# Nanobody substitutions against ADP-ribose pyrophosphatase

The target was ADP-ribose pyrophosphatase, an enzyme that hydrolyzes ADP-ribose.

Target sequence: MTLRIKPRAASSAIVRNGDRLLLVRRINPPSKDMFAFPGGRAEEGETPDETALRELHEETGIIARRPQLFATYDLPTRDAKGVLTSHYFLSVFTVETDADPLVTVGDDAADAGWYTLAEIRLLPAPESVVECAERLLA

Starting nanobody (VHH): QVQLVQSGGGLVQAGGSLRLSCAASVRNFSYYVMGWYRQAPGKQRELVADILNETHTNYADSGKGRFTISRDNAKNTVYLQMNRLKPEDTAVYYCHAANLFIDLPSAWGQGTQVTVSS

Predicted complex (target, then binder):
Amino acid sequence: MTLRIKPRAASSAIVRNGDRLLLVRRINPPSKDMFAFPGGRAEEGETPDETALRELHEETGIIARRPQLFATYDLPTRDAKGVLTSHYFLSVFTVETDADPLVTVGDDAADAGWYTLAEIRLLPAPESVVECAERLLA
Amino acid sequence: QVQLVQSGGGLVQAGGSLRLSCAASVRNFSYYVMGWYRQAPGKQRELVADILNETHTNYADSGKGRFTISRDNAKNTVYLQMNRLKPEDTAVYYCHAANLFIDLPSAWGQGTQVTVSS
């Protein structure tokens, strides 16, 4: 049995409105001006779904409900010697909102918007975001 | 898991060129924003360049026009081509990987010294 750093929890939220998904643009390095789903690290005592809803609200002002687990990612990080230095477990949820939810961009995002699949393919977004969009909108 | 192993670097005369390489031990390399940072003695680590893909890159002003970041997803490798090097480019250069689903702590390479003599 090998002792391991316990995974730290993180969550993100995918909001769909019709043929569009909500993305936020990052304002600070690393990855300045690149697009991703809203999300962040869990606070003490939060469940993954609570984290997704809280981060969505903090970043975009949206109050959502009925989070449904869409994907998980196991994210260990090791130094050059192979020693585990951090470990995150990411839970990605789809969520439900009222029609046409109002977006209010939070302090740590430069912009937020609704994008169709065709638009997402052209945005500076990681391939993982594009793949999620394809699964949901194609 | 993300593990970053750097190569390249060394001593070069002003006006010369170096190419830094960083190989990533990850399954979905294309999901990561790869980057290069540097830290000169007594200074804070600063961004040099980062890359999502061939059409979406960012460069710090200090190396703009002289440095080119590129990536080869088939080899899980990111490169920094540094041309027309100046003594002020002397620093330890670090490779960096970030996953953009959320703002997670990133992985760093071990660092490589670049020394530019006048």

The site spanned strands, loops and a helix of the target. The strands presented largely hydrophobic side chains, including Met34, Leu75, Tyr88 and Leu90. Loops contributed Pro29 through Lys32 and Pro124 through Pro126, and the helix carried Glu127, Ser128 and Glu131.

All structures and outcomes here were computed, and none rests on a measured affinity. Each step made one substitution in the parent, meaning the best design up to that point. Numbering is sequential along each chain and follows no antibody scheme.

## CDR3 against the target's strands

Step 1 changed Ser106 to Leu in the binder's CDR3, and according to the prediction this made it far better at holding the target. The starting design had no reliable placement. In the variant, Leu106 rested against target Tyr88, and its backbone hydrogen bonded to target Thr77 and Ser86. A larger nonpolar side chain probably gave the loop an anchor on the aromatic ring. Leu106 was carried forward.

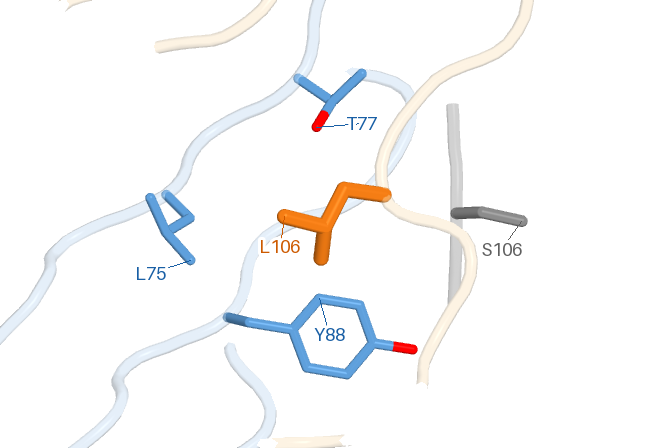
Ser106 to Leu, with the old side chain in gray, the new one in orange, and target Leu75, Thr77 and Tyr88 in blue. In every panel, a dashed line is a polar contact in that particular model; the description keeps to bonds found in a majority of the models.

The step 2 variant, Asp103 to Trp in CDR3, showed a gain in predicted affinity. Aspartate had formed a salt bridge with target Arg26. Tryptophan still lay against that arginine and also reached target Ser31, Phe35 and Ala36, while binder Phe101 gained a main-chain hydrogen bond with target Phe37. The broad indole surface apparently outweighed the lost charge pair, and this variant became the parent.

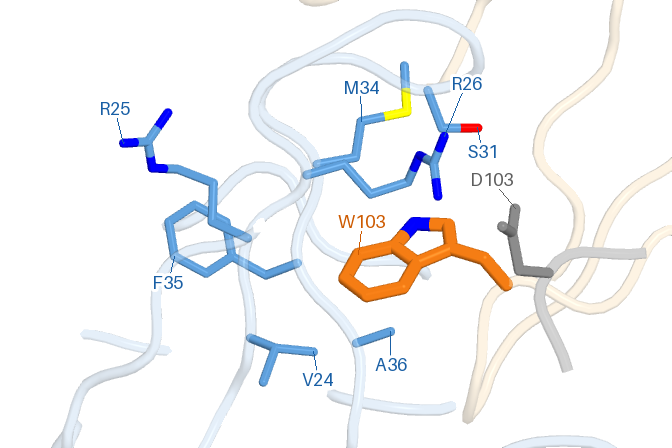
Asp103 to Trp, with target Arg26, Ser31, Phe35 and Ala36.

## Positions in CDR1 and CDR2

For step 3, Tyr32 to Lys in CDR1, the computed effect on binding was strongly unfavorable. Tyrosine had only grazed target Leu75, yet the lysine variant could not be placed with confidence. So slight a contact did not explain the loss, although a charge near that leucine may have been costly. Tyr32 stayed.

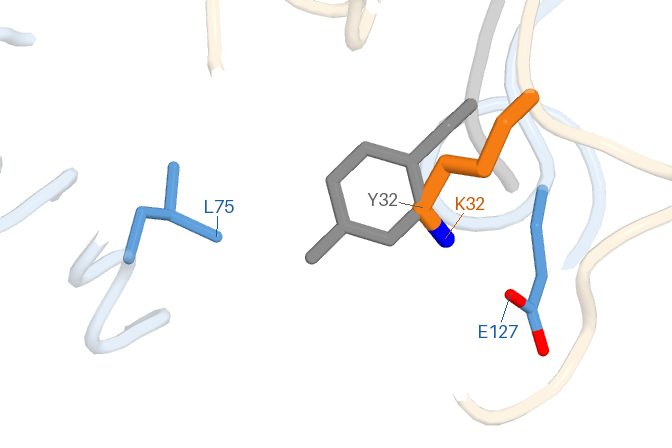
Tyr32 to Lys, with target Leu75 and Glu127.

In step 4, with Asp50 changed to Lys in CDR2, the modelled interaction was greatly weakened. Aspartate had accepted a hydrogen bond from the backbone of target Ser31, and the variant had no dependable binding geometry. Lysine is longer, oppositely charged and unable to accept that bond, any of which could have mattered. The parent was unchanged.

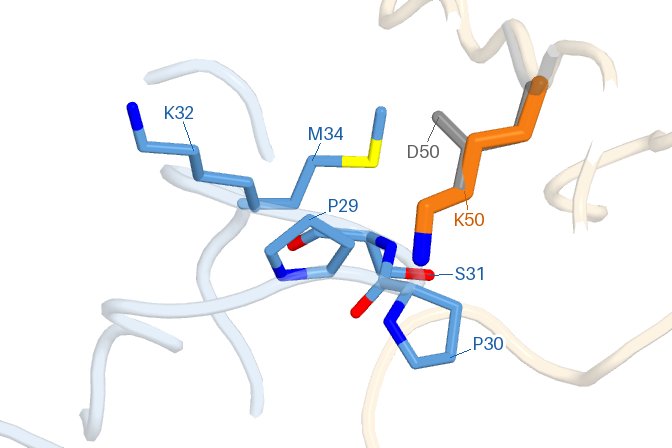
Asp50 to Lys, with the variant laid onto the parent's pose beside target Pro30, Ser31 and Lys32.

Step 5 changed Tyr32 to Phe in CDR1, which was predicted to leave the binder about equally able to hold the target. The faint touch on target Leu75 gave way to no persistent contact. Read alongside step 3, this suggested that the hydroxyl was dispensable and that the ring, or the absence of charge, counted for more. The parent kept tyrosine.

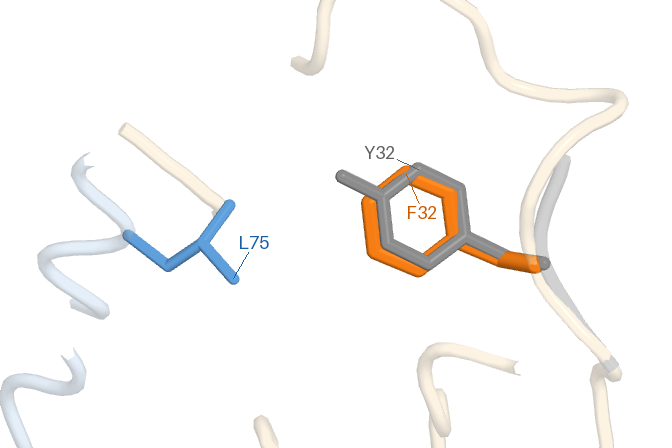
Tyr32 to Phe, shown with target Leu75.

## Around target Tyr88 and Met34

The step 6 variant, Leu104 to Thr in CDR3, showed essentially no change in computed affinity. Leucine had sat against target Ala10 and Tyr88, whereas threonine only brushed target Arg41. Binder Ile102 traded target Ser12 and Leu90 for Ala10, binder Asn58 met target Lys32, and binder Phe101 lost its main-chain bond. The gains may have offset the losses. Leu104 was retained.

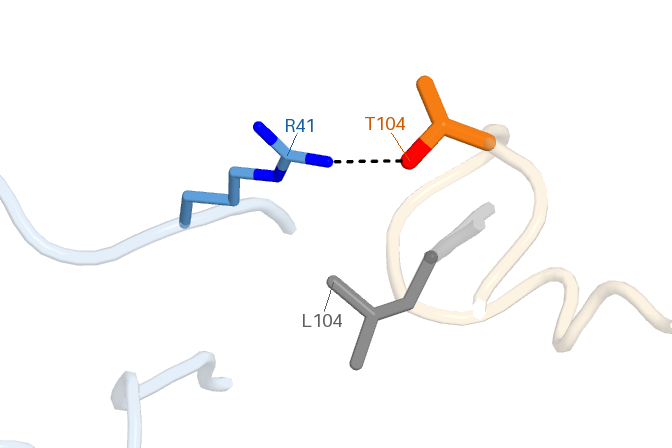
Leu104 to Thr near target Arg41, with the old binder laid onto the new pose.

For step 7, Val33 to Pro in CDR1, the predicted effect on binding was unfavorable. Proline kept valine's contact with target Met34 and added target Pro126. Elsewhere, however, binder Ser30 came away from target Glu127, and binder Phe101 lost its bond to target Phe37. Proline restricts the backbone and lacks an amide hydrogen, so it may have disturbed the neighboring loops. It was not adopted.

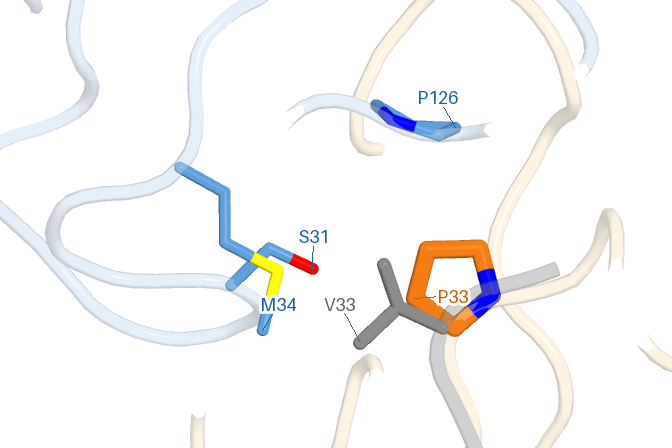
Val33 to Pro, with target Ser31, Met34 and Pro126.

In step 8, with Leu106 changed to Met in CDR3, the modelled interaction was weakened. Leucine had touched target Leu75 and Tyr88, but methionine kept only Leu75, and its backbone bonded to target Thr77 instead of Ser86. Binder Gln3 picked up target Asp79 and Ala80, while the Phe101 main-chain bond again disappeared. Branched leucine seemed to fit better than a flexible chain of similar size, and it stayed.

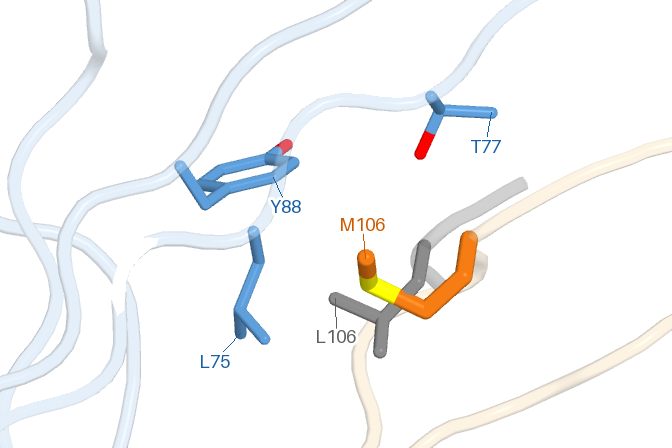
Leu106 to Met, with target Leu75, Thr77 and Tyr88.

## The helix and the Pro126 loop

Step 9 changed Tyr31 to Asn in CDR1, and the prediction made this binder far worse at holding the target. Tyrosine had lain along target Glu127, Ser128 and Glu131 and hydrogen bonded to Glu131. With asparagine, no convincing complex emerged. Although it can form hydrogen bonds, asparagine probably lacked the reach and surface to cover the helix. Tyr31 remained.

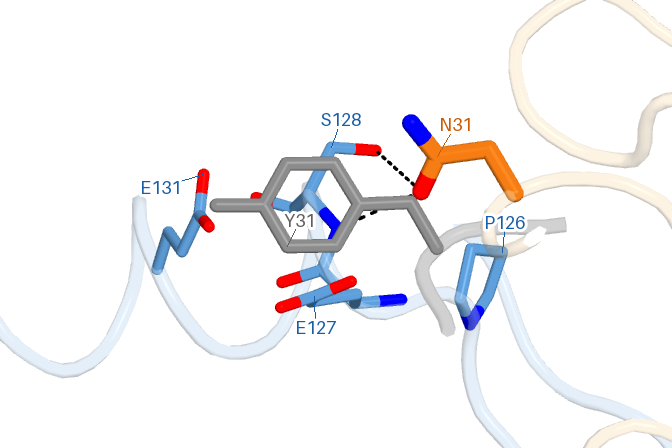
Tyr31 to Asn, with target Glu127, Ser128 and Glu131.

The step 10 variant, Leu100 to Thr in CDR3, showed a large loss in predicted affinity. Leucine had made only glancing contact with target Ala36, Pro126, Ser128 and Val129. Threonine pressed against target Met34 and Pro126 and hydrogen bonded to Ser128, so the contacts did not account for the result. Burying a polar group in mostly nonpolar surroundings was one possible cost. Leu100 was kept.

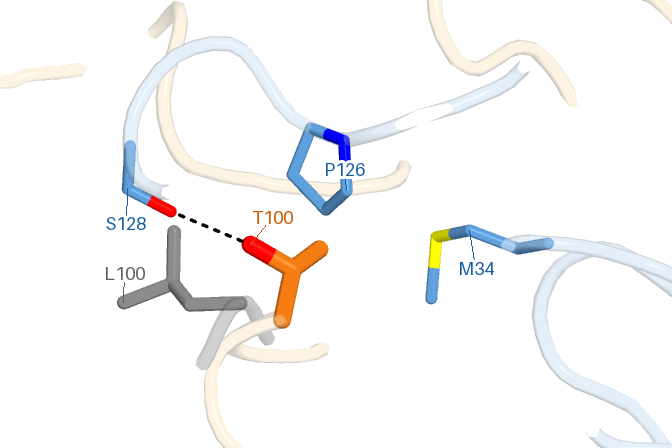
Leu100 to Thr, with target Met34, Pro126 and Ser128.

For step 11, Leu52 to Tyr in CDR2, the computed effect on binding was sharply unfavorable. Leucine had nestled among target Met34, Pro124, Ala125 and Pro126, while the tyrosine variant found no trustworthy position. This nonpolar patch may have had too little room for a rigid ring with a polar tip. The substitution was dropped.

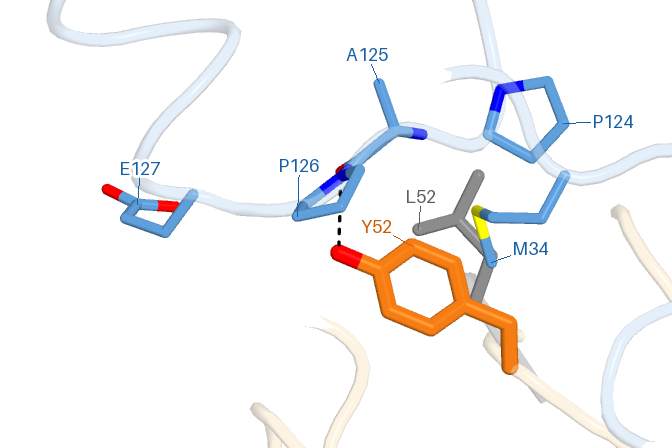
Leu52 to Tyr, with target Met34, Pro124, Ala125 and Pro126.

## Between the strands and the helix

In step 12, with Asn99 changed to Leu in CDR3, the modelled interaction was strengthened. Asparagine had no lasting contact with the target. Leucine lightly touched target Leu75 and Leu90, and binder Val2 gained contact with target Thr77. These additions were modest, so part of the benefit may have come from removing a polar amide near a hydrophobic surface. Leu99 joined the parent.

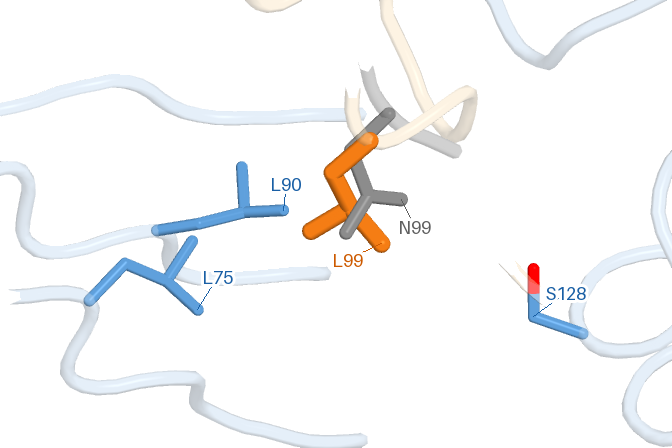
Asn99 to Leu, with target Leu75, Leu90 and Ser128.

Step 13 changed Tyr31 to Phe in CDR1, which was predicted to make the binder much worse at holding the target. The ring still covered target Glu127, Ser128 and Glu131, but the hydrogen bond to Glu131 was gone, as was binder Val2's contact with target Thr77. Because only a hydroxyl had been removed, the result pointed to its bond with the glutamate as important. Tyrosine was retained.

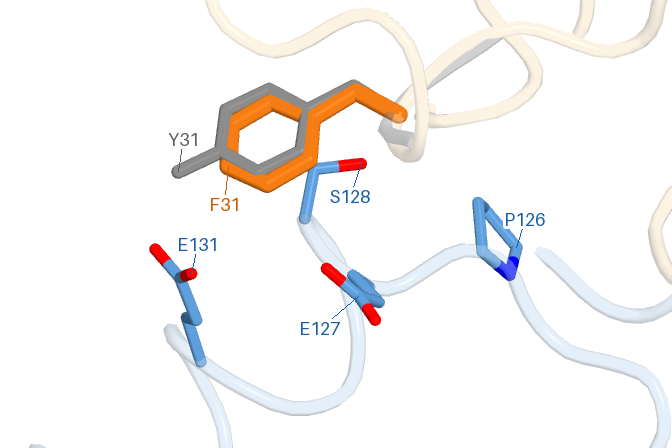
Tyr31 to Phe, with target Glu127, Ser128 and Glu131.

The step 14 variant, Leu100 to Lys in CDR3, showed a steep loss in computed affinity. In this parent, leucine sat against target Met34, Ala36 and Pro126. Lysine instead formed a salt bridge with target Glu127, and the binder shifted. Its Arg27 and Tyr32 found new partners, but its Val2 lost hold of target Pro76 through Arg78. Together with the threonine result, this suggested a need for nonpolar bulk here. Leu100 stayed.

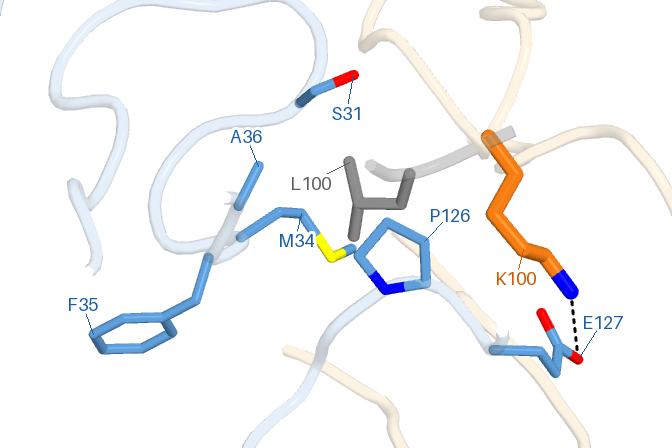
Leu100 to Lys, with target Met34, Ala36, Pro126 and Glu127.

For step 15, Tyr31 to Lys in CDR1, the predicted effect on binding was heavily unfavorable. Where tyrosine had covered the helix and bonded to target Glu131, lysine left the binder without a credible placement. Positive charge near the glutamates was apparently no replacement for a hydroxyl held on a ring, consistent with the asparagine and phenylalanine variants. The parent stood.

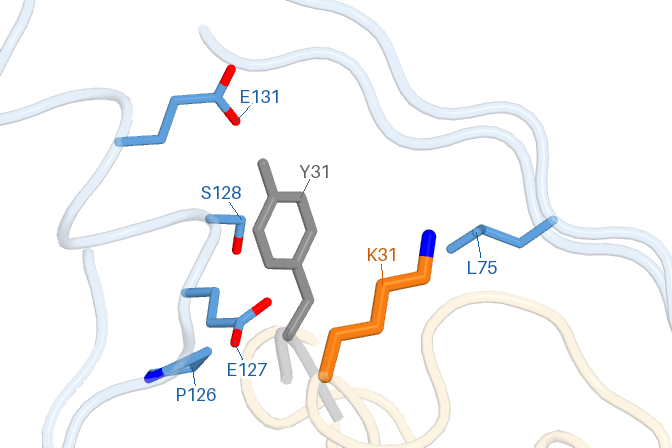
Tyr31 to Lys, with target Pro126, Glu127, Ser128 and Glu131.

## CDR3 at target Phe37 and Tyr88

In step 16, with Ile102 changed to Gly in CDR3, the modelled interaction was strengthened. Isoleucine had contacted target Ser12, Gly39, Gly40 and Leu90. Glycine gave up that packing, but both it and binder Leu100 formed main-chain hydrogen bonds with target Phe37, replacing the one from Phe101. The backbones of binder Ser30 and Tyr31 also bonded to target Glu127 and Ser128, respectively. Glycine's small size and flexibility probably let the loop settle closer. Gly102 was carried forward.

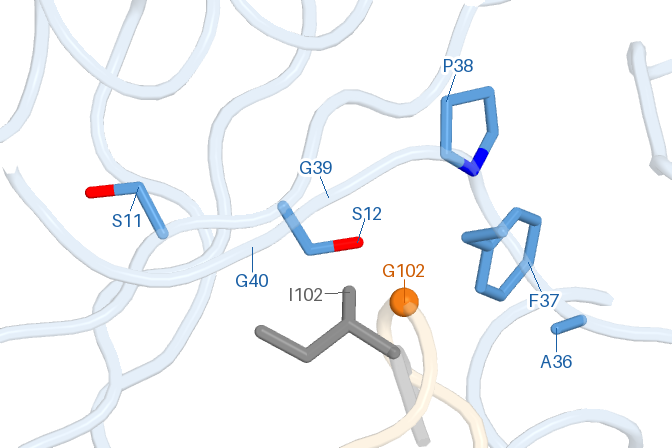
Ile102 to Gly, with target Ser12, Phe37, Gly39 and Gly40.

Step 17 changed Leu106 to Tyr in CDR3, and according to the prediction the binder held the target far less well. Leucine had fitted against target Leu75 and Tyr88, with backbone bonds to target Thr77 and Ser86. Tyrosine merely skimmed target Pro30, Thr77, Ser86 and Tyr88. Other CDR3 contacts rearranged, and binder Ser30 lost its bond to target Glu127. Given the serine and methionine results, leucine's shape appeared to matter as well as its hydrophobicity. Leu106 was kept.

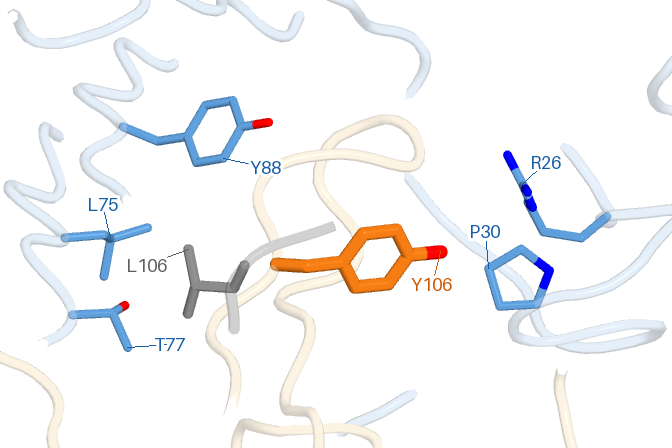
Leu106 to Tyr, with target Pro30, Leu75, Thr77 and Tyr88.

## The whole interface

The best design came from step 16 and combined Asn99 to Leu, Ile102 to Gly, Asp103 to Trp and Ser106 to Leu, all in CDR3. It was predicted to bind far better than the starting nanobody, with a confidently modelled interface.

Final sequence: QVQLVQSGGGLVQAGGSLRLSCAASVRNFSYYVMGWYRQAPGKQRELVADILNETHTNYADSGKGRFTISRDNAKNTVYLQMNRLKPEDTAVYYCHAALLFGWLPLAWGQGTQVTVSS

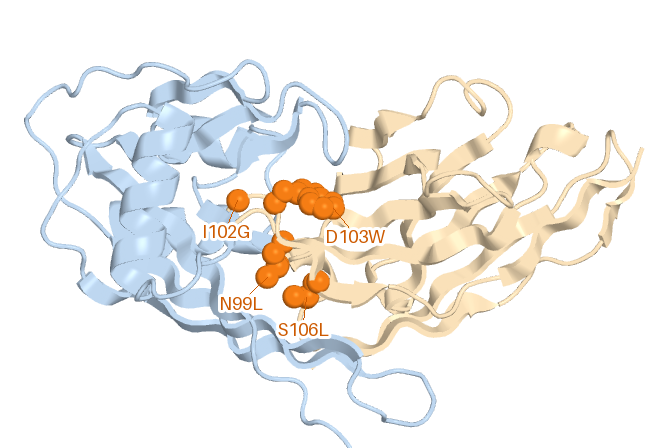
The final complex, with the target in pale blue, the binder in pale orange, and side chains that differ from the start as orange spheres.

The predictions favored a largely hydrophobic CDR3 whose backbone could also bond to the target. That meant leucine at 106 against target Leu75 and Tyr88, tryptophan at 103 against target Arg26, leucines at 99 and 100, and glycine at 102 beside target Phe37. Binder Phe101 lay among target Phe37, Tyr73, Leu90, Val92 and Cys132, and the binder's N-terminus ran along target Pro76 through Asp79, though neither was tested by substitution.

Outside CDR3, they favored tyrosine at 31 with its hydroxyl on target Glu131, valine at 33 on target Met34, aspartate at 50 by the backbone of target Ser31, and leucine at 52 against the Pro126 loop. Phenylalanine at 32 and threonine at 104 were tolerated.

The predictions argued against lysine at binder positions 31, 32, 50 and 100, asparagine or phenylalanine at 31, proline at 33, threonine at 100, tyrosine at 52 or 106, and methionine at 106. Overall, they favored close nonpolar fit and well-placed hydrogen bonds over salt bridges.